The target is a shikimate kinase from Planctomycetota, an enzyme that phosphorylates shikimate on the route to aromatic amino acids. The site lies mainly near its C-terminus, where a strand, a loop and a helix present aromatic and charged side chains.

Target sequence, possibly one domain of the protein: MNIILMGYRGSGKTSIGKKIADQTWKDFVDTDTEVVKRFDGRSIADIWETDGEPAFRAAEVEVAKQCLGRDNHVIALGGGTVMQDGVADLVKAAPDAIRIYLNCKPAVLAERIAADAASTAARPSLTGTAAASSVEEITAVLEERDPVYKDVADVVFDVSYVDIPAAVAYLTRHHL

Starting design, an 80-residue minibinder: MILYRDLSEEKQAAVIAALELVYGEDFDADDLEDLEAEPFAEEDGKTAVEFYLEDTDEFFGVFFDADGSPTSAYSASEEQ

Predicted structure:
């Protein structure tokens, strides 16, 4: 069984996902990390600047297909990956999987992204560099993404007011 | 399984505060008296209480530290 985690950056996909993988004897993969490997470890910002956004998005689709074809994994999907052509359908149709949307209030996401300055510096803004972590920017992006995450997910889990141990406890109790 | 009214007064107040925080609206303790509460423990000595909210078809939970203070709250739905 695969566990597929979706959500905006800062929702805890990596931290929650790694903890779940350890407890369930599964491997962990982050699709953004796998995309970066295809570009020799360059930052996402550098990839967009040098190779362009279309090349990054094409790699996202290819990586998603490869990760979804794995078994016994926790798969953290990159925040925009589910929006790319055909990926939502592939995730929804994935056999022997549970699809979890880690939902989070924009204000909380903004705070978590700011606290993780290294991760923020490594990723391009979806709407602009100066406003990438503002509450207004996150709200605008989620207005588009939220319906897609909810349509694909088996579980919508609000992580706004949980720590990682609490999130893992709920998911383990109900789904794992 | 216990009921909301079986919780300590401090935990009852914490559940109301957590509901108001998570859902952004006021809640009346009188409306919760007979709500089924599922207590459980975490491995690190923390405790939790979970409720099923029929109106929203959601699970709602609150975690407590060893002193009984609330530390986390969540809501989750389990269908498309």
């Amino acid at each position: 069984m695969n566990i597929i985690l979706m959500g905006y950056r800062g929702s805890g996909k990596t931290s929650i996902g790694k903890k779940i993988a350890d407890q369930t004897w599964k491997d962990f993969v982050d699709t953004d990390t796998e995309v970066v490997k295809r570009f020799d470890g360059r930052s996402i910002a550098d990839i967009w600047e040098t190779d362009g956004e279309p090349a990054f998005r094409a790699a996202e689709v290819e990586v998603a297909k490869q990760c979804l074809g794995r078994d016994n994994h926790v798969i953290a999907l990159g925040g925009g990956t589910v929006m790319q052509d055909g990926v939502a359908d592939l995730v929804k149709a994935a056999p022997d999987a549970i699809r979890i949307y880690l939902n989070c209030k924009p204000a909380v996401l903004a705070e978590r992204i700011a606290a993780d300055a290294a991760s923020t510096a490594a990723r391009p803004s979806l709407t602009g560099t100066a406003a990438a972590s503002s509450v207004e920017e996150i709200t605008a992006v989620l207005e588009e993404r939220d319906p897609v995450y909810k349509d694909v997910a088996d579980v919508v889990f609000d992580v706004s007011y949980v720590d990682i141990p609490a999130a893992v406890a709920y998911l383990t109790r109900h789904h794992l | 399984m216990i009921l909301y009214r079986d919780l300590s007064e401090e935990k009852q107040a914490a559940v109301i505060a957590a509901l108001e925080l998570v859902y952004g609206e006021d809640f009346d303790a009188d409306d919760l008296e007979d709500l089924e509460a599922e207590p459980f423990a975490e491995e690190d000595g923390k405790t939790a209480v979970e409720f099923y909210l029929e109106d929203t078809d959601e699970f709602f939970g609150v975690f407590f530290d060893a002193d009984g203070s609330p530390t986390s709250a969540y809501s989750a739905s389990e269908e498309q």

Every structure and outcome described here is computed, and none is measured. At the start, the binder's fourth strand pairs with the target backbone from D154 to Y161, while the face of its sheet meets the target helix bearing Y170, R173 and H174. Swaps are always made in the binder, and each variant is built on the running best and compared with it.

The first variant combines E38T and A73T. Binder E38 forms a salt bridge with target R173, and A73 hydrogen-bonds backbone to backbone with target Y161. Predicted binding is weaker. T73 keeps the backbone bond and adds packing on Y161, but T38 has no steady partner, and binder V22 loses its bond to target K105. These losses may outweigh the new packing.

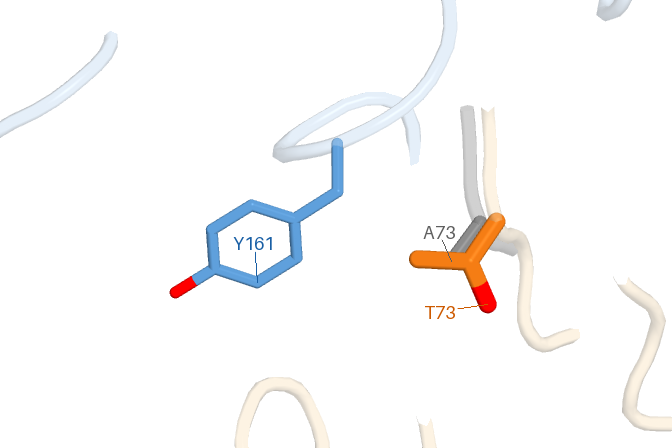
A73T beside target Y161, with the old side chain gray, the new one orange and target residues blue. Each close-up shows one of several predicted models, with close polar atoms joined by dashes; the text counts only contacts that most of the models share.

L21K, E38L and A76E come next. Binder L21 rests on target Y161, E38 pairs with target R173, and A76 lies against target F157 and Y170. The variant ranks far lower, and no reliable placement emerges. Putting charges against aromatic rings while removing a salt bridge is plausibly costly.

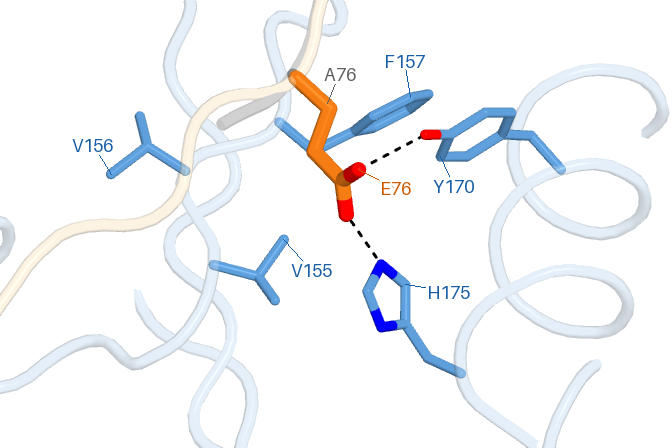
A76E among target V155, V156, F157, Y170 and H175.

Another variant pairs F63I with S72Q. Binder F63 covers target A166 and A169, while S72 touches target V162 and bonds to the backbone of D163. The pair is predicted to stabilize the complex greatly, and the variant becomes the running best. I63 touches only A166, whereas Q72 keeps the serine's contacts and adds packing and a further hydrogen bond with D163. Binder E42 replaces E38 as a partner of target R173, binder E43 pairs with target K19, and binder F59 reaches target Y170. The longer amide and the smaller hydrophobic side chain may let the sheet settle more closely, although their contributions cannot be separated.

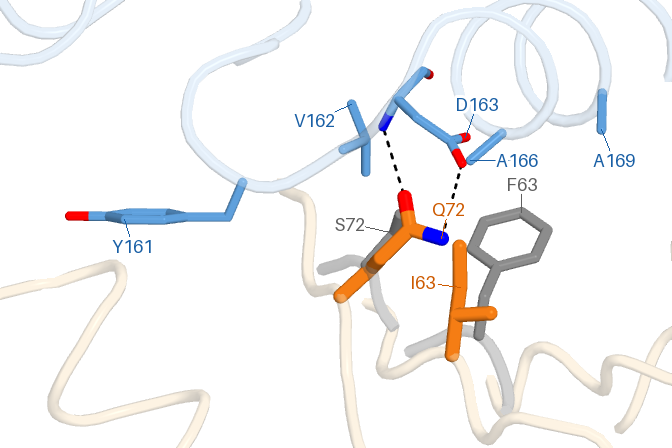
S72Q and F63I with target Y161, V162, D163, A166 and A169.

With F63I and S72Q carried forward, E50K, A73Y and S77N are tried. Binder E50 packs on target Y170, pairs with R173 and hydrogen-bonds to H174; A73 and S77 bond to the target backbone at Y161 and V156. These swaps are expected to reduce affinity sharply, and the binder's position becomes uncertain. A lysine facing R173 would turn attraction into repulsion, and the larger side chains might disturb the strand pairing.

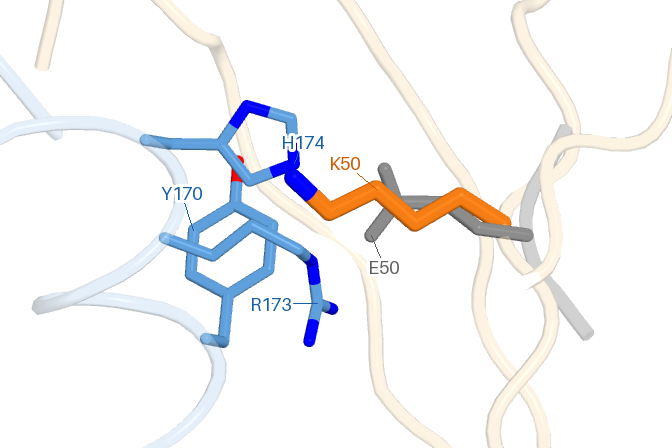
E50K, overlaid on the earlier pose, near target Y170, R173 and H174.

The next swaps are V22I, Q72M and Y74H. Binder V22 touches target Y161 and K105, Q72 engages target V162 and D163, and Y74 packs on target F157, V162 and Y170 while bonding to R173. Predicted binding is much weaker. The binder shifts: I22 loses steady contact, and M72 and H74 take over the backbone bonds to Y161 and D158 formerly made by binder A73 and S75. The strand appears to slip by one residue, perhaps because the amide and the large ring help to fix its register.

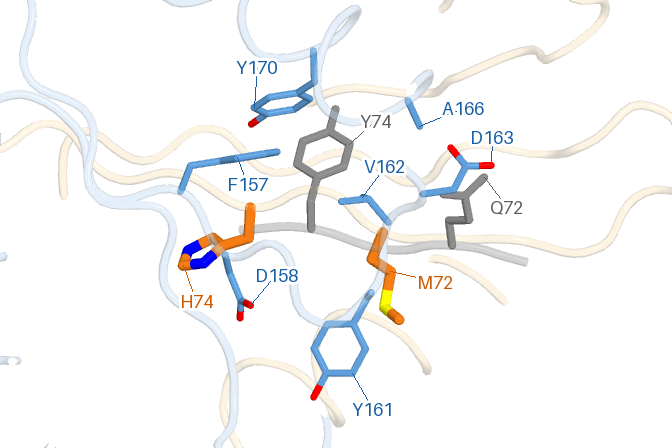
Y74H and Q72M with target F157, D158, Y161, V162, D163 and Y170.

L21V, A76Q and Q80I alter the binder leucine on target Y161, the alanine on target F157 and Y170, and a terminal glutamine that only grazes target D154. This combination ranks far lower, with no dependable pose. Glutamine may be too large for the alanine's place, and valine may reach Y161 poorly.

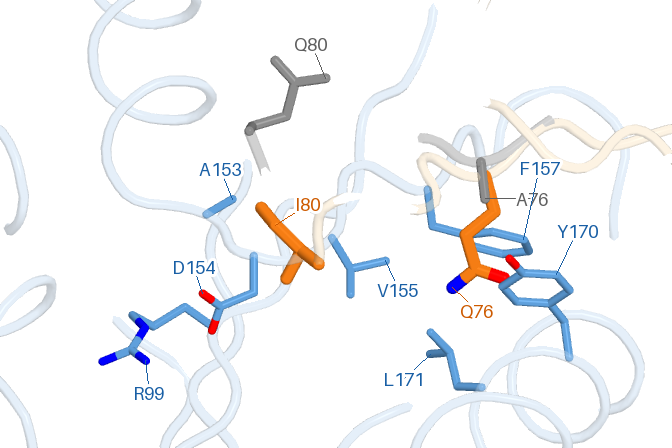
A76Q and Q80I, superimposed on the earlier pose, with target A153, D154, F157 and Y170.

L21I and A76V keep both positions hydrophobic, the first facing target Y161 and the second target F157 and Y170. The pair is predicted to destabilize the complex severely, leaving the docking unresolved. Both new residues branch next to the backbone, so the problem may be one of shape.

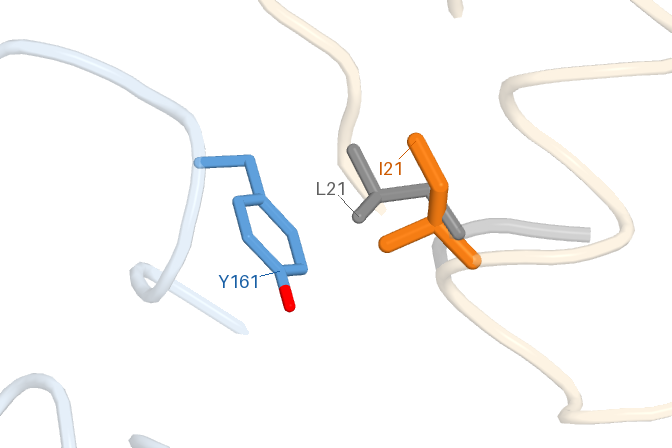
L21I beside target Y161, with the variant placed on the earlier pose.

L21I is then combined with E50D and F59W. Binder L21 touches target Y161, E50 engages target Y170, R173 and H174, and F59 packs on Y170 and H174. The variant ranks lower. I21 and W59 preserve their predecessors' contacts, and D50 keeps the salt bridge and hydrogen bond but loses the packing, probably because it is shorter. Binder E43 also loses target K19, and binder E78 its bond to target Y170. Since I21 is compatible with a defined pose here, A76V is the likelier cause of the previous variant's uncertain docking.

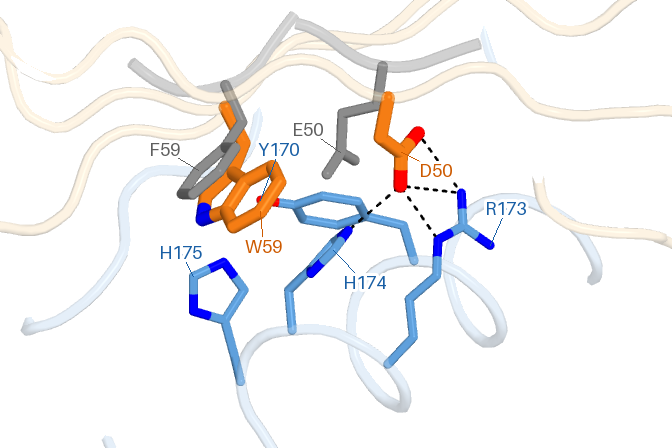
E50D and F59W against target Y170, R173, H174 and H175.

In F40H, E50L and Q72I, the binder residues replaced are a ring lying on target R173, the acid serving target R173 and H174, and the amide bonded to target D163. Predicted binding is far weaker, and the model cannot place the binder with confidence. Leucine and isoleucine have no polar side-chain groups to maintain those bonds, which could explain the decline.

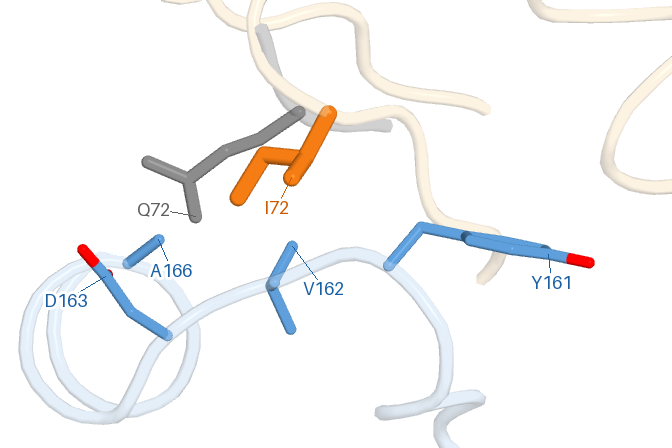
Q72I, mapped onto the earlier pose, near target Y161, V162, D163 and A166.

L21S, E50M and Q72L change the binder's contacts with target Y161, with R173 and H174, and with D163, respectively. A large reduction in affinity is expected, and no clear binding mode appears. Serine offers Y161 little nonpolar surface, while the other swaps again leave polar target groups without their partners.

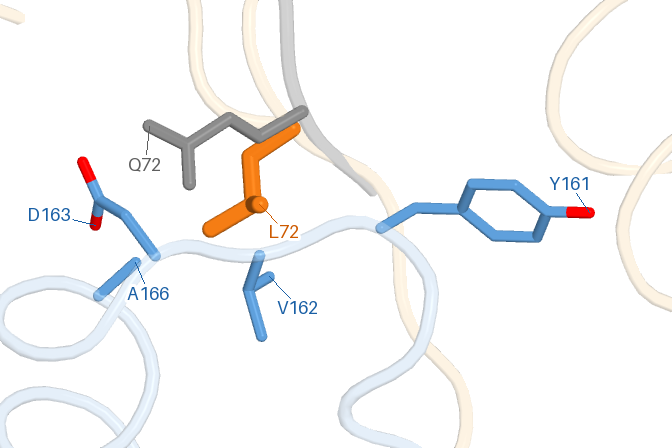
Q72L, overlaid on the earlier pose, with target Y161, V162, D163 and A166.

A76M and E78R both fall in the fourth strand, where binder A76 meets target F157 and Y170, and E78 hydrogen-bonds to target Y170 and H175. The variant ranks much lower. M76 reaches target V155, F157, H174 and H175 but leaves Y170, and R78 merely brushes D154 and H175. Binder E43 and K46 lose their salt bridges to target K19 and D163. The methionine's extra contacts may therefore come at the price of a rearranged interface, compounded by the missing acid.

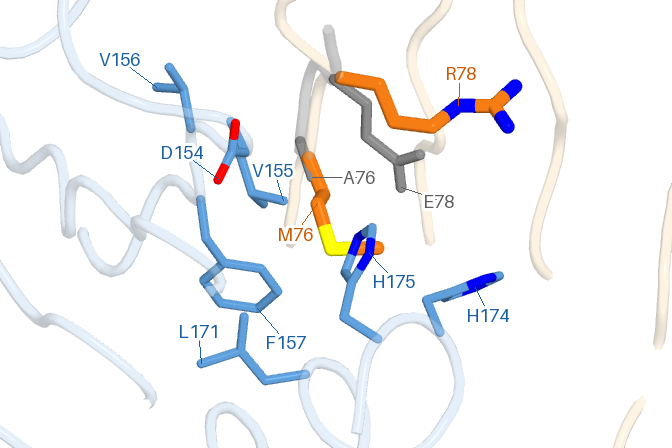
A76M and E78R with target D154, V155, F157, H174 and H175.

A76L and Q80W enlarge the binder alanine on target F157 and Y170 and the terminal residue near target D154. They are predicted to destabilize the complex strongly, and no trustworthy pose results. Crowding at position 76 would fit the earlier variants, though the tryptophan may contribute.

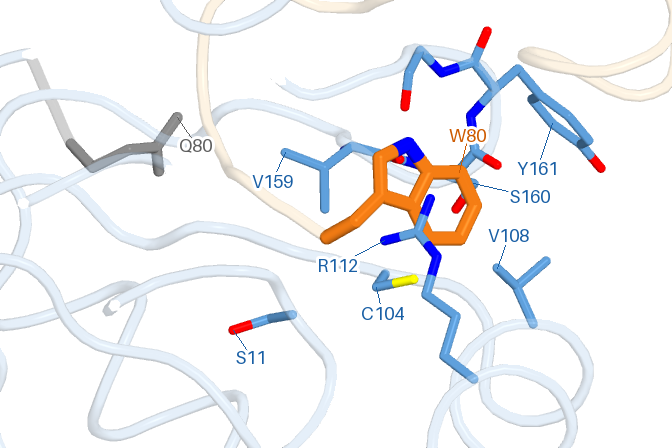
Q80W, superimposed on the earlier pose, with target C104, V108, R112, V159, Y161 and V162.

The following variant carries F40W, Y74Q and E79N. Binder F40 lies on target R173, Y74 spans target F157, V162, Y170 and R173, and E79 bonds to the backbone of target D154. Predicted binding is much weaker, with the binder's placement in doubt. Glutamine probably cannot cover the broad patch that tyrosine occupies, although the other swaps are not excluded as causes.

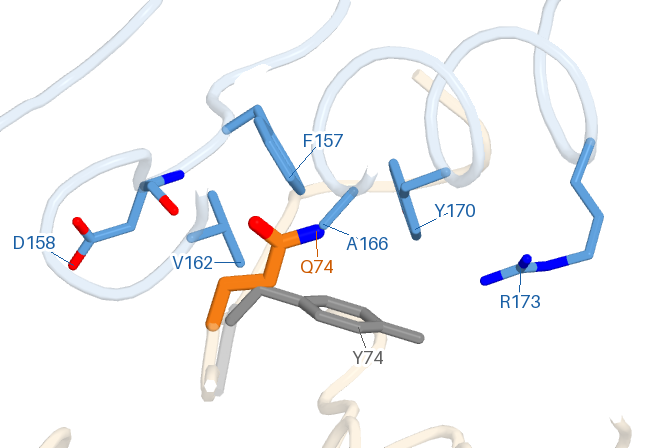
Y74Q, placed on the earlier pose, among target F157, V162, Y170 and R173.

L21M, F40H and S77D affect the binder's packing on target Y161 and R173 and a residue paired with the backbone of target V156. This set ranks far lower and yields no convincing pose. Aspartate is generally a poor strand former and might loosen the pairing, but no contacts are available to test that explanation.

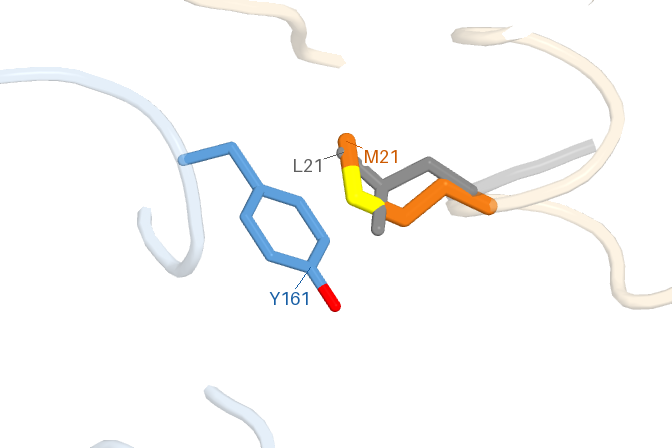
L21M next to target Y161, with the variant overlaid on the earlier pose.

E9D, K46R and E79Q follow. Binder E9 has no steady target contact, K46 forms a salt bridge with target D163, and E79 bonds to the backbone of target D154. Together the swaps are expected to enhance affinity, and all are kept in the new running best. D9 stays out of contact and R46 preserves the bridge, while Q79 retains the backbone bond and now packs on target A153, D154 and V156. Removing a negative charge beside D154 may allow this closer approach, though no variant isolates it.

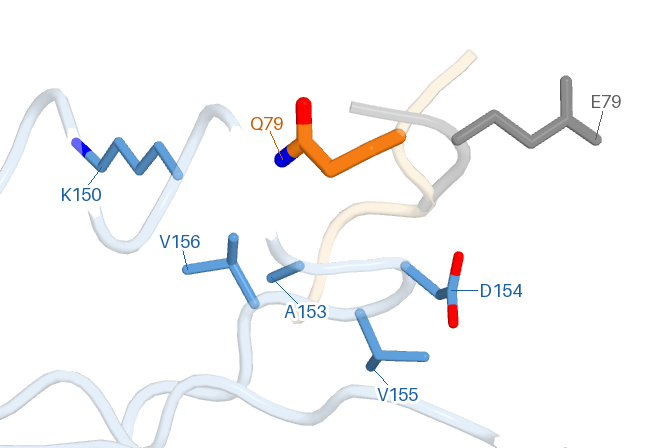
E79Q with target K150, A153, D154, V155 and V156.

L21Y, E43L and A76V are made on this design. Binder L21 packs on target Y161, E43 now only skims target K19, Q23 and P165, and A76 packs on target F157 and Y170. The variant ranks far lower. Y21 and V76 keep the same partners and L43 finds target A169, but binder E42 and E50 both lose their salt bridges to target R173. The added bulk may displace the sheet from the target helix.

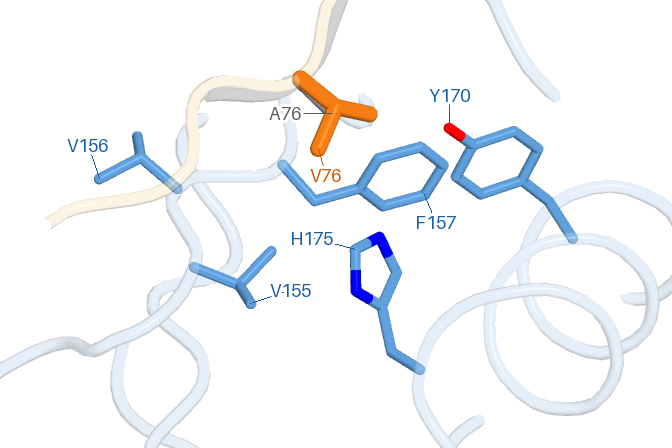
A76V among target V155, V156, F157, Y170 and H175.

L21F and R46T replace the binder leucine on target Y161 and the arginine paired with target D163. Predicted binding is far weaker. F21 still touches Y161, but T46 makes no lasting contact, and binder V22, E42 and I63 lose their contacts with target K105, A169 and A166, respectively. The missing bridge may loosen this end of the interface, or the larger ring may displace it.

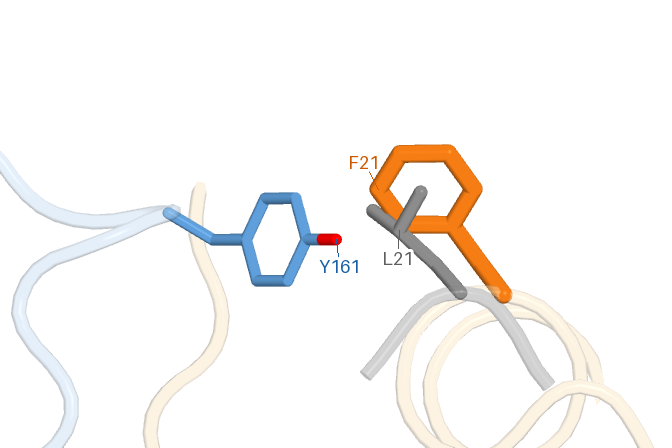
L21F beside target Y161.

The best design overall carries E9D, K46R, F63I, S72Q and E79Q. It ranks far higher than the start, and its interface is predicted with confidence.

Final sequence: MILYRDLSDEKQAAVIAALELVYGEDFDADDLEDLEAEPFAEEDGRTAVEFYLEDTDEFFGVIFDADGSPTQAYSASEQQ

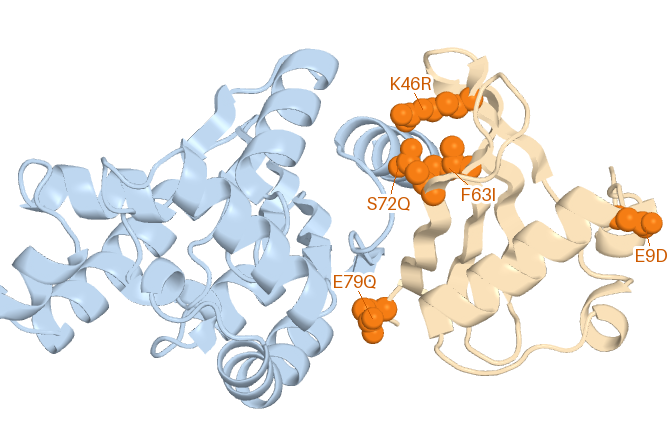
The final complex, with the target pale blue, the binder pale orange and side chains that differ from the start as orange spheres.

For this target, the predictions favor a binder strand that pairs in register with the target backbone at D154, V156, D158 and Y161. On that strand, they favor a large aromatic at binder position 74 and a small alanine at 76, both against target F157 and Y170. Glutamine suits binder position 72, beside target D163, and position 79, beside target D154. Target D163 also favors a basic partner at binder 46, while target R173, H174 and H175 are served by glutamates at binder 42, 50 and 78. Binder L21 and V22 on target Y161, F40 on R173, F59 on Y170 and H174, and I63 on A166 complete the packing.

The predictions disfavor enlarging binder A76, replacing Q72 or E50 with nonpolar residues, giving up the ring of Y74, and removing the charge at 46. No variant that replaces binder L21 ranks higher. Because every variant combines swaps, these preferences are inferred, and they are firmest where different combinations agree, as at binder positions 50, 72 and 76.